How does a small helical protein fit a surface that is greasy in some places and charged in others? The site here, on a terpene synthase metal-binding domain-containing protein from rosids, mixes aliphatic and aromatic side chains with acids and bases, and a binder must accommodate them all.

The target sequence is: MLQLLHRKELSEICRWWKDLDFQKKLPYARDRVVEDYFWILGVYFEPQYSLGRKILTKVIAMTSIMDDTYDSYATYDELVPYTNAIERWDIKCIDQLPKYMKLNYKALLDVYEEMEQLMAKDGRQYRVEYAKNAMIQVAQSFLMEAKWTLQNYKPSFEEFKANAL

The starting design, a three-helix minibinder of 81 residues, is: NLREKIRRYHRLRLLIQILDNEDAINDQVEAQVKEAEEKEELSEEEKEELREELREKIEEAIQRVKDQLEEVEEELEEEMN

Predicted complex (target, then binder):
């Protein structure tokens, strides 16, 4: 009963991840979808949270892809327009991005579009803007960390935390 | 390794930022109260008791994430300083 619900949720999330095809298109990106789901399940395990769990898992999975993009693959010169596109949150920005970043950016926007549609049904669409602002702050923090790496600067924990806040 | 702890730190912080939100908590509580009303009639007093119970459970779940964040922060502080 409850296990069947959780298995179905995980199956749907894994299908979503497989359809993105990042394993072939973005080989640098680590697959953490299953780990992210079980982590969120540990926080919200009751049946009534089913939709929230799926959306949160997708958001966290997109954050993991972004983290890998910022710290492992992209050059700083590529990351500046990528961060600008996230700050603007507009699909038209996609033309400014390298091909592989178009995939990341579109997937990110699609997850939040799904969130908007779900929140609109309940009259809670305003909450999506809060979630967008949180993601923008994360991207800005990642850009600064990338800048530190480019400069061979090693921050103290205090500097790291102040940037992440 | 250090990089993996940094990645975990960012995931935990984002999750808390999304979950530890008064509007989000209230929305979840009200949704569960509404679902409970569909199954049986509840007095206003019974609904208020349910709201308090649900809020407490949600806050405990958020606190578990915050505790994990604190653990990662201690590890990062030791390794970075």
């Amino acid at each position: 009963m409850l296990q069947l619900l959780h298995r179905k949720e995980l199956s749907e999330i894994c299908r979503w991840w497989k359809d993105l095809d990042f394993q072939k298109k973005l080989p640098y990106a680590r697959d953490r979808v299953v780990e992210d789901y079980f982590w969120i399940l540990g926080v919200y395990f009751e049946p009534q949270y089913s939709l929230g769990r799926k959306i949160l898992t997708k958001v966290i999975a997109m954050t993991s892809i972004m983290d890998d993009t910022y710290d492992s693959y992209a050059t700083y010169d590529e990351l500046v327009p990528y961060t600008n596109a996230i700050e603007r949150w507009d699909i038209k920005c996609i033309d400014q991005l390298p091909k592989y970043m178009k995939l990341n950016y579109k997937a990110l926007l699609d997850v939040y579009e799904e969130m908007e549609q779900l929140m609109a049904k309940d009259g809670r669409q305003y909450r999506v803007e809060y979630a967008k602002n949180a993601m923008i702050q994360v991207a800005q923090s990642f850009l600064m960390e990338a800048k530190w790496t480019l400069q061979n600067y090693k921050p103290s924990f205090e500097e790291f935390k102040a940037n992440a806040l | 390794n250090l990089r993996e702890k940094i990645r975990r730190y960012h995931r935990l912080r984002l999750l808390i930022q999304i979950l530890d939100n008064e509007d989000a908590i209230n929305d979840q509580v009200e949704a569960q109260v509404k679902e409970a009303e569909e199954k049986e009639e509840l007095s206003e007093e019974e609904k208020e008791e349910l709201r308090e119970e649900l809020r407490e459970k949600i806050e405990e779940a958020i606190q578990r994430v915050k505790d994990q964040l604190e653990e990662v922060e201690e590890e990062l502080e030791e390794e970075m300083n």

Every structure and outcome here is a prediction, with no affinity measurement behind it. Each candidate is made from, and compared with, the best design so far, called the baseline. Mutated positions belong to the binder, and the partners they touch belong to the target.

## Candidate 1

What follows from I to Q at position 6 and R to I at position 11? In the first helix, I6 touches target F160, while R11 pairs with E35 and D36 but also lies against W39 and I60, near positively charged R32.

The candidate scores above the start and becomes the baseline. Q6 still touches F160, and I11 fits against W39, I60 and T63. A nonpolar side chain probably suits these neighbors and avoids repulsion from R32, although neither mutation is tested alone.

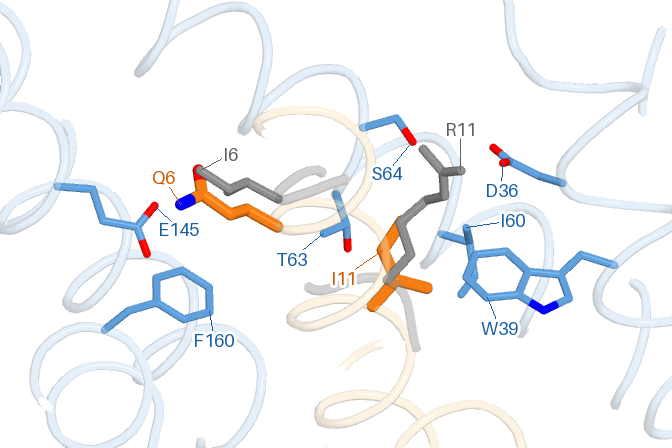
Positions 11 (R to I) and 6 (I to Q) appear with old side chains gray, new ones orange, and target residues including W39, I60 and F160 blue. Throughout, dashed lines are the polar contacts of just the one model drawn; a bond that most other predictions lack is treated as absent in the text.

## Candidate 2

How does the design respond to H to R at position 10, D to E at 23, K to R at 47 and Q to R at 68? H10 touches target F142, F160 and A164 and hydrogen-bonds to E145. D23 pairs with R127, Q68 hydrogen-bonds to W39, and K47 has no lasting partner.

It ranks lower. R10 forms a salt bridge with E145 but leaves F160, E23 loses R127, and neither R47 nor R68 holds a contact. One new charge pair may not repay those losses.

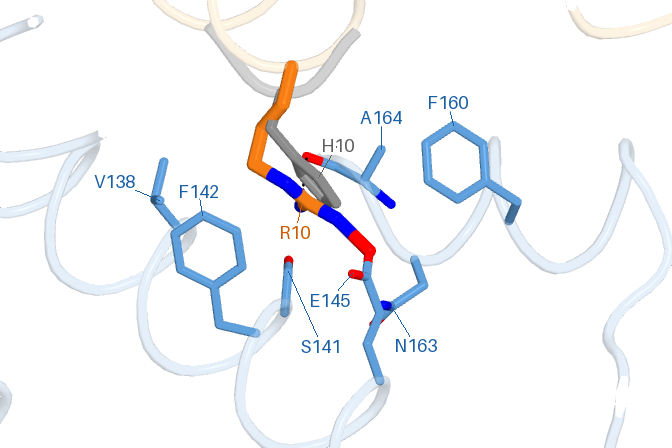
H to R at position 10 is shown with target F142, E145 and F160.

## Candidate 3

What about Q to L at position 6, Q to N at 28, A to M at 61 and M to A at 80? Q6 touches target F160, Q28 and A61 meet Y44, and M80 covers P155, S156, F157 and F160.

The calculation strongly disfavors this set. L6 keeps F160 and M61 touches V43 and Y44, but N28 loses the Y44 hydrogen bond and A80 only grazes F157. Uncovering the aromatic patch is one plausible cost, and crowding at 61 is another.

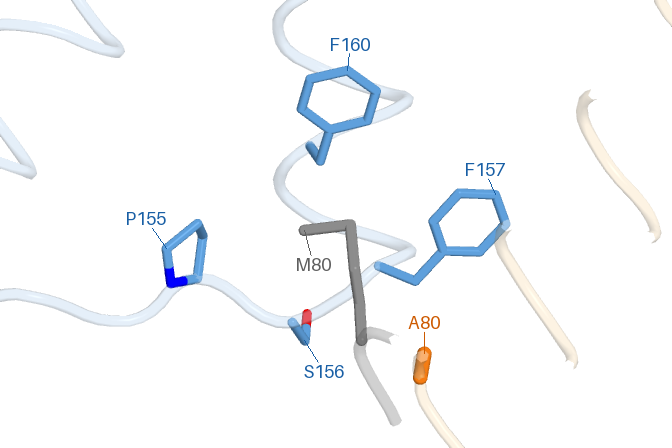
M to A at position 80 is shown with target P155, S156, F157 and F160.

## Candidate 4

Where do I to M at position 18, A to V at 24, K to R at 34 and V to L at 65 lead? I18 touches target L56 and A131, A24 brushes R127, K34 pairs with D122, and V65 rests on V43.

This candidate ranks higher, and all four mutations carry forward. The partners change little: M18 keeps A131 but loses L56, and R34 comes near the like charge of R124. The contacts do not explain the gain.

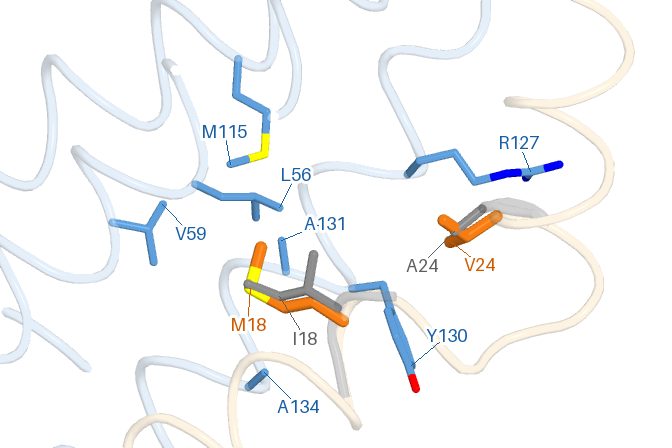
I to M at position 18 and A to V at 24 appear among target L56, R127 and A131.

## Candidate 5

What is the effect of L to Q at position 19, E to R at 52 and K to G at 57? L19 lies against target Y44 and L56, E52 has no regular partner, and K57 skims E46 and Y49.

The calculation favors the trio, making it the baseline. Q19 stays against Y44 and adds a hydrogen bond to it, while R52 and G57 make little or no contact. The amide may help because tyrosine offers a polar group as well as a ring.

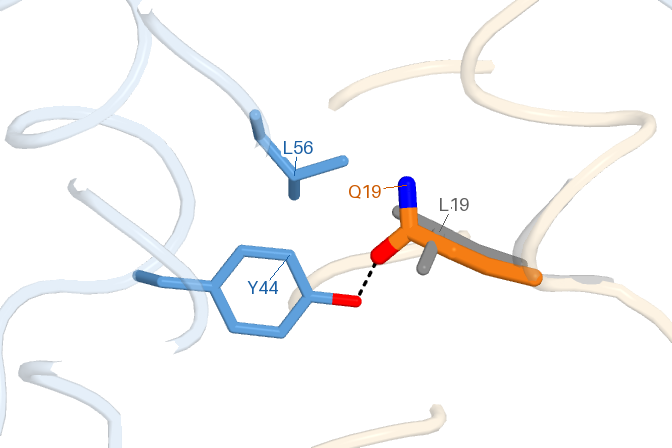
L to Q at position 19 is shown beside target Y44 and L56.

## Candidate 6

How do Q to R at position 6, L to Y at 12, D to Y at 27 and I to L at 58 fare? Q6 touches target F160, L12 touches W39, and I58 touches Y49. D27 meets R124 and hydrogen-bonds to Y126.

Together they score below the baseline. R6 keeps F160, and Y12 and L58 add hydrogen bonds to their partners, but Y27 leaves R124 and Y126 for M119. That arginine-bearing target loop may prefer an acid.

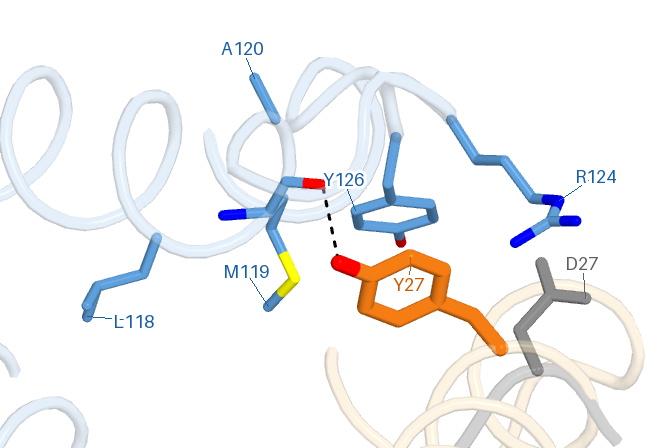
D to Y at position 27 is shown with target M119, R124 and Y126.

## Candidate 7

What happens with L to I at position 14 and M to F at 80? L14 sits against target A134, M135 and V138, and M80 spans P155, S156, F157 and F160.

The pair ranks lower. I14 exchanges A134 for T63, and F80 keeps the same partners, but binder N81 loses its hydrogen bonds to F157 and E158. Both replacements are nonpolar, so shape probably matters at one or both positions.

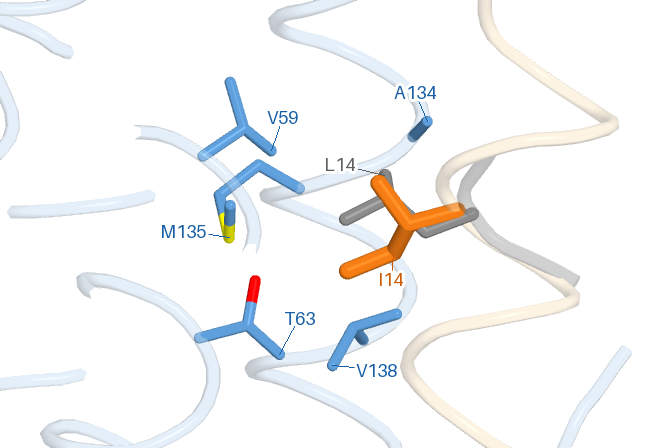
L to I at position 14 appears among target T63, A134, M135 and V138.

## Candidate 8

What comes of Q to R at position 17, I to L at 58 and E to Q at 75? Q17 grazes target Y130, A134 and Q137, I58 rests on Y49, and E75 has no consistent contact.

The ranking hardly moves, and the baseline stays. R17 hydrogen-bonds to Q137 and A164, and L58 to Y49, while binder D23 and D27 lose contacts with Y126. Gains and losses may cancel.

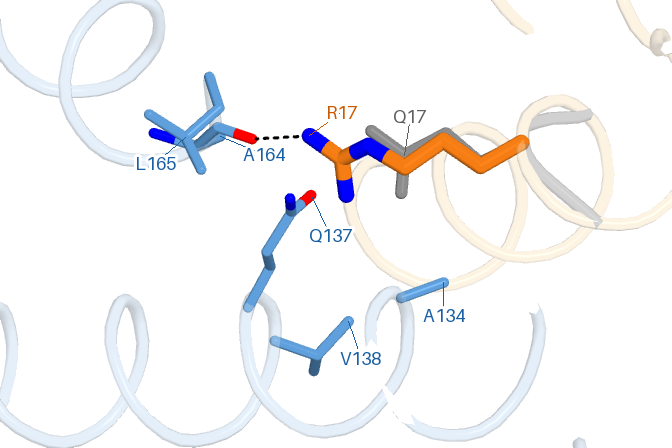
Q to R at position 17 is shown with target A134, Q137 and A164.

## Candidate 9

Where does a design land with Q to L at position 17, N to Q at 21, R to M at 64 and E to K at 77? Q17 makes only glancing contacts, N21 touches target Y130, R64 hydrogen-bonds to the V43 backbone, and E77 lies on F157 near E158.

It scores level with the baseline and is not kept. L17 meets A134, M64 meets V43, and K77 removes a like-charge pairing, but Q21 loses Y130. Those benefits may simply offset the lost contact and hydrogen bond.

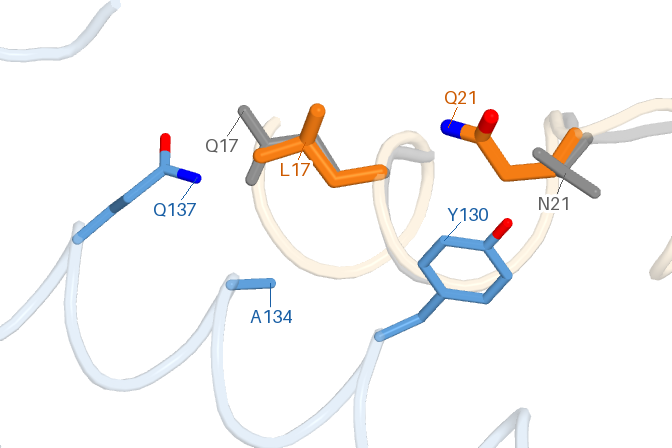
Q to L at position 17 and N to Q at 21 appear with target Y130, A134 and Q137.

## Candidate 10

How about Q to M at position 28, Q to L at 32, I to L at 58 and A to G at 61? Q28 hydrogen-bonds to target R124 and R127, and Q32 to Q48. I58 touches Y49, and A61 touches V43 and Y44.

This set scores above the baseline and replaces it. M28 reaches M119, L32 lies on Y49 and L51, and L58 adds packing and a backbone hydrogen bond with Y44. G61 makes only light contact. New nonpolar packing probably helps, and glycine may let the third helix settle closer.

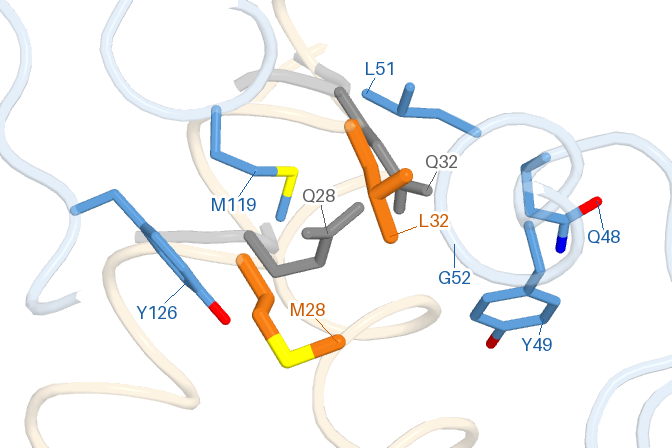
With the old binder laid onto the new pose, Q to L at position 32 and Q to M at 28 appear near target Y49, L51 and M119.

## Candidate 11

What results from R to L at position 8, Q to I at 19, D to E at 27 and G to S at 57? R8 lies on target W39, Q19 hydrogen-bonds to Y44, D27 pairs with R127, and G57 skims Y44 and Y49.

The candidate ranks far lower. L8 keeps W39, E27 keeps the salt bridge and S57 hydrogen-bonds to Y49, but I19 scarcely reaches Y44. Losing the glutamine is a reasonable suspect, though it is not isolated.

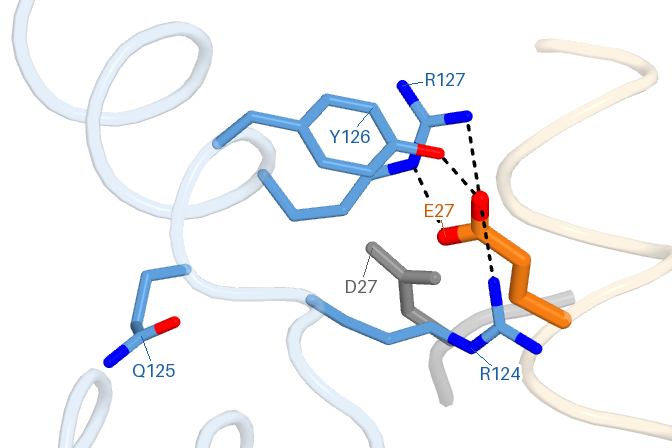
D to E at position 27 is shown with target R124, Y126 and R127.

## Candidate 12

What if D to E at position 27 comes instead with L to Y at 32, R to Q at 34 and L to F at 58? D27 pairs with target R127, L32 touches Y49 and L51, R34 meets M119, K121 and R124, and L58 touches Y44 and Y49.

The calculation has no clear preference, so the baseline stands. E27 retains R127, Y32 extends to G52 and M119, Q34 hydrogen-bonds to D122 and R124, and F58 keeps both tyrosines. This suggests that E27 alone does not explain the previous drop.

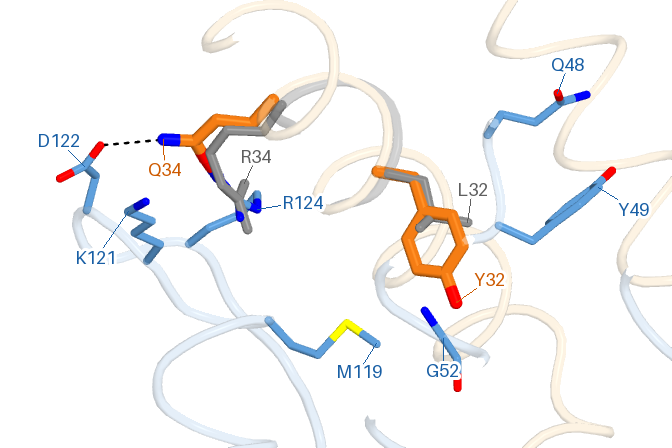
R to Q at position 34 and L to Y at 32 appear with target Y49, M119, D122 and R124.

## Candidate 13

How do R to S at position 7, D to W at 23, E to V at 35 and R to M at 64 compare? R7 meets target R32, S64 and D67, D23 pairs with R127, E35 touches L51, and R64 hydrogen-bonds to V43.

They are disfavored by the calculation. S7 hydrogen-bonds to D67 and M64 rests on V43, but W23 and V35 make only faint contact. Salt bridges to target R124 and R127 disappear, which may account for the decline.

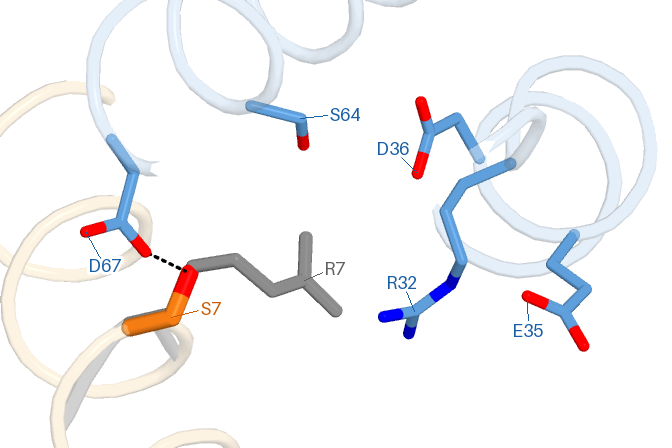
R to S at position 7 is shown with target R32, S64 and D67.

## Candidate 14

What follows from R to T at position 3, L to Y at 14, I to V at 62 and E to T at 73? R3 pairs with target D67, D71 and E145, and E73 with K161. L14 sits among T63, A134, M135 and V138, and I62 brushes Y44.

The design scores below the baseline. Y14 gains hydrogen bonds to Y112 and A131, and V62 changes little, but both threonines forfeit salt bridges. The lost charge pairing plausibly outweighs the additions.

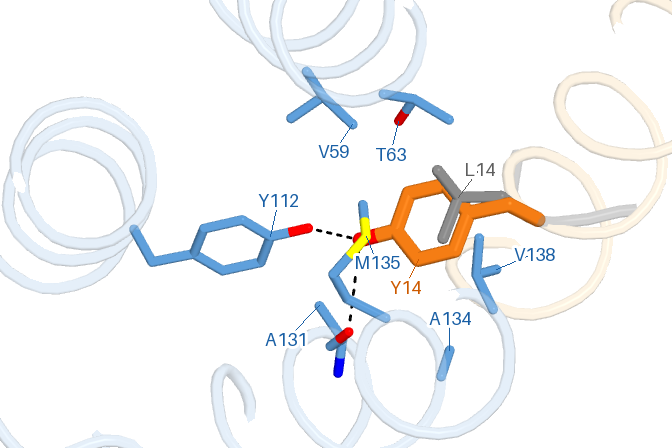
L to Y at position 14 appears among target Y112, A131, M135 and V138.

## Candidate 15

Where do R to F at position 8, G to M at 61, E to Y at 73 and E to L at 77 lead? R8 touches target W39, G61 skims V43 and Y44, and both glutamates lie on F157, with E73 also pairing with K161.

This candidate scores far below the baseline. The calculation cannot place it reliably, so its contacts offer no explanation. Methionine at 61 also appears in the large drop of candidate 3, hinting at limited room there.

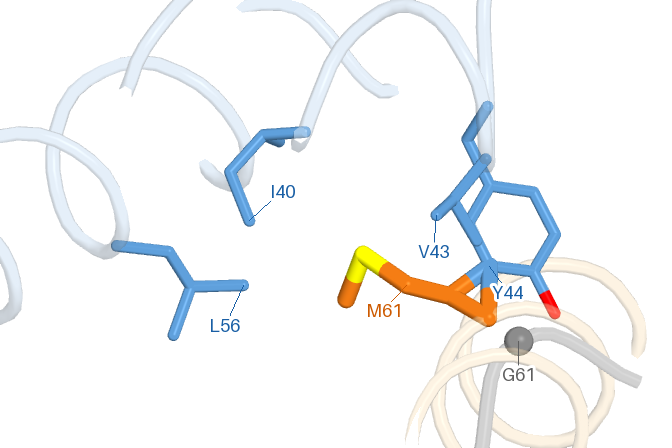
G to M at position 61 is shown with target I40, V43 and Y44.

## What the target wants

The best design overall is candidate 10, which also carries the mutations of candidates 1, 4 and 5 and ranks far higher than the start.

Its sequence is: NLREKQRRYHILRLLIQMQDNEDVINDMVEALVREAEEKEELSEEEKEELRRELREGLEEGIQRLKDQLEEVEEELEEEMN

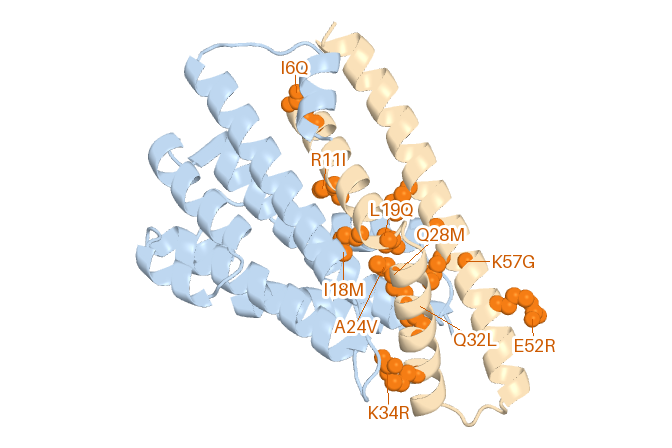
The whole final complex shows the target in pale blue and the binder in pale orange, with side chains that differ from the start as orange spheres.

Because the mutations come in groups, preferences at single positions are inferences. The predictions favor a nonpolar stripe on the binder's first helix, with I11, L14, L15 and M18 against target W39, L56, I60 and V138. At the aromatic patch around target F157 and F160, they favor keeping binder H10 and M80. Binder M28, L32 and L58 extend the nonpolar contact to target M119, L51, Y49 and Y44, while an amide at position 19 hydrogen-bonds to Y44.

Around this core, the predictions favor complementary charges: arginine at position 3 facing target D67, D71 and E145, acids at 23 and 27 facing R127, and an acid at 73 facing K161. They disfavor designs that remove those charge pairs, put methionine at 61, or reshape the side chains at 14 and 80. Extra hydrogen bonds alone do not ensure stronger predicted binding.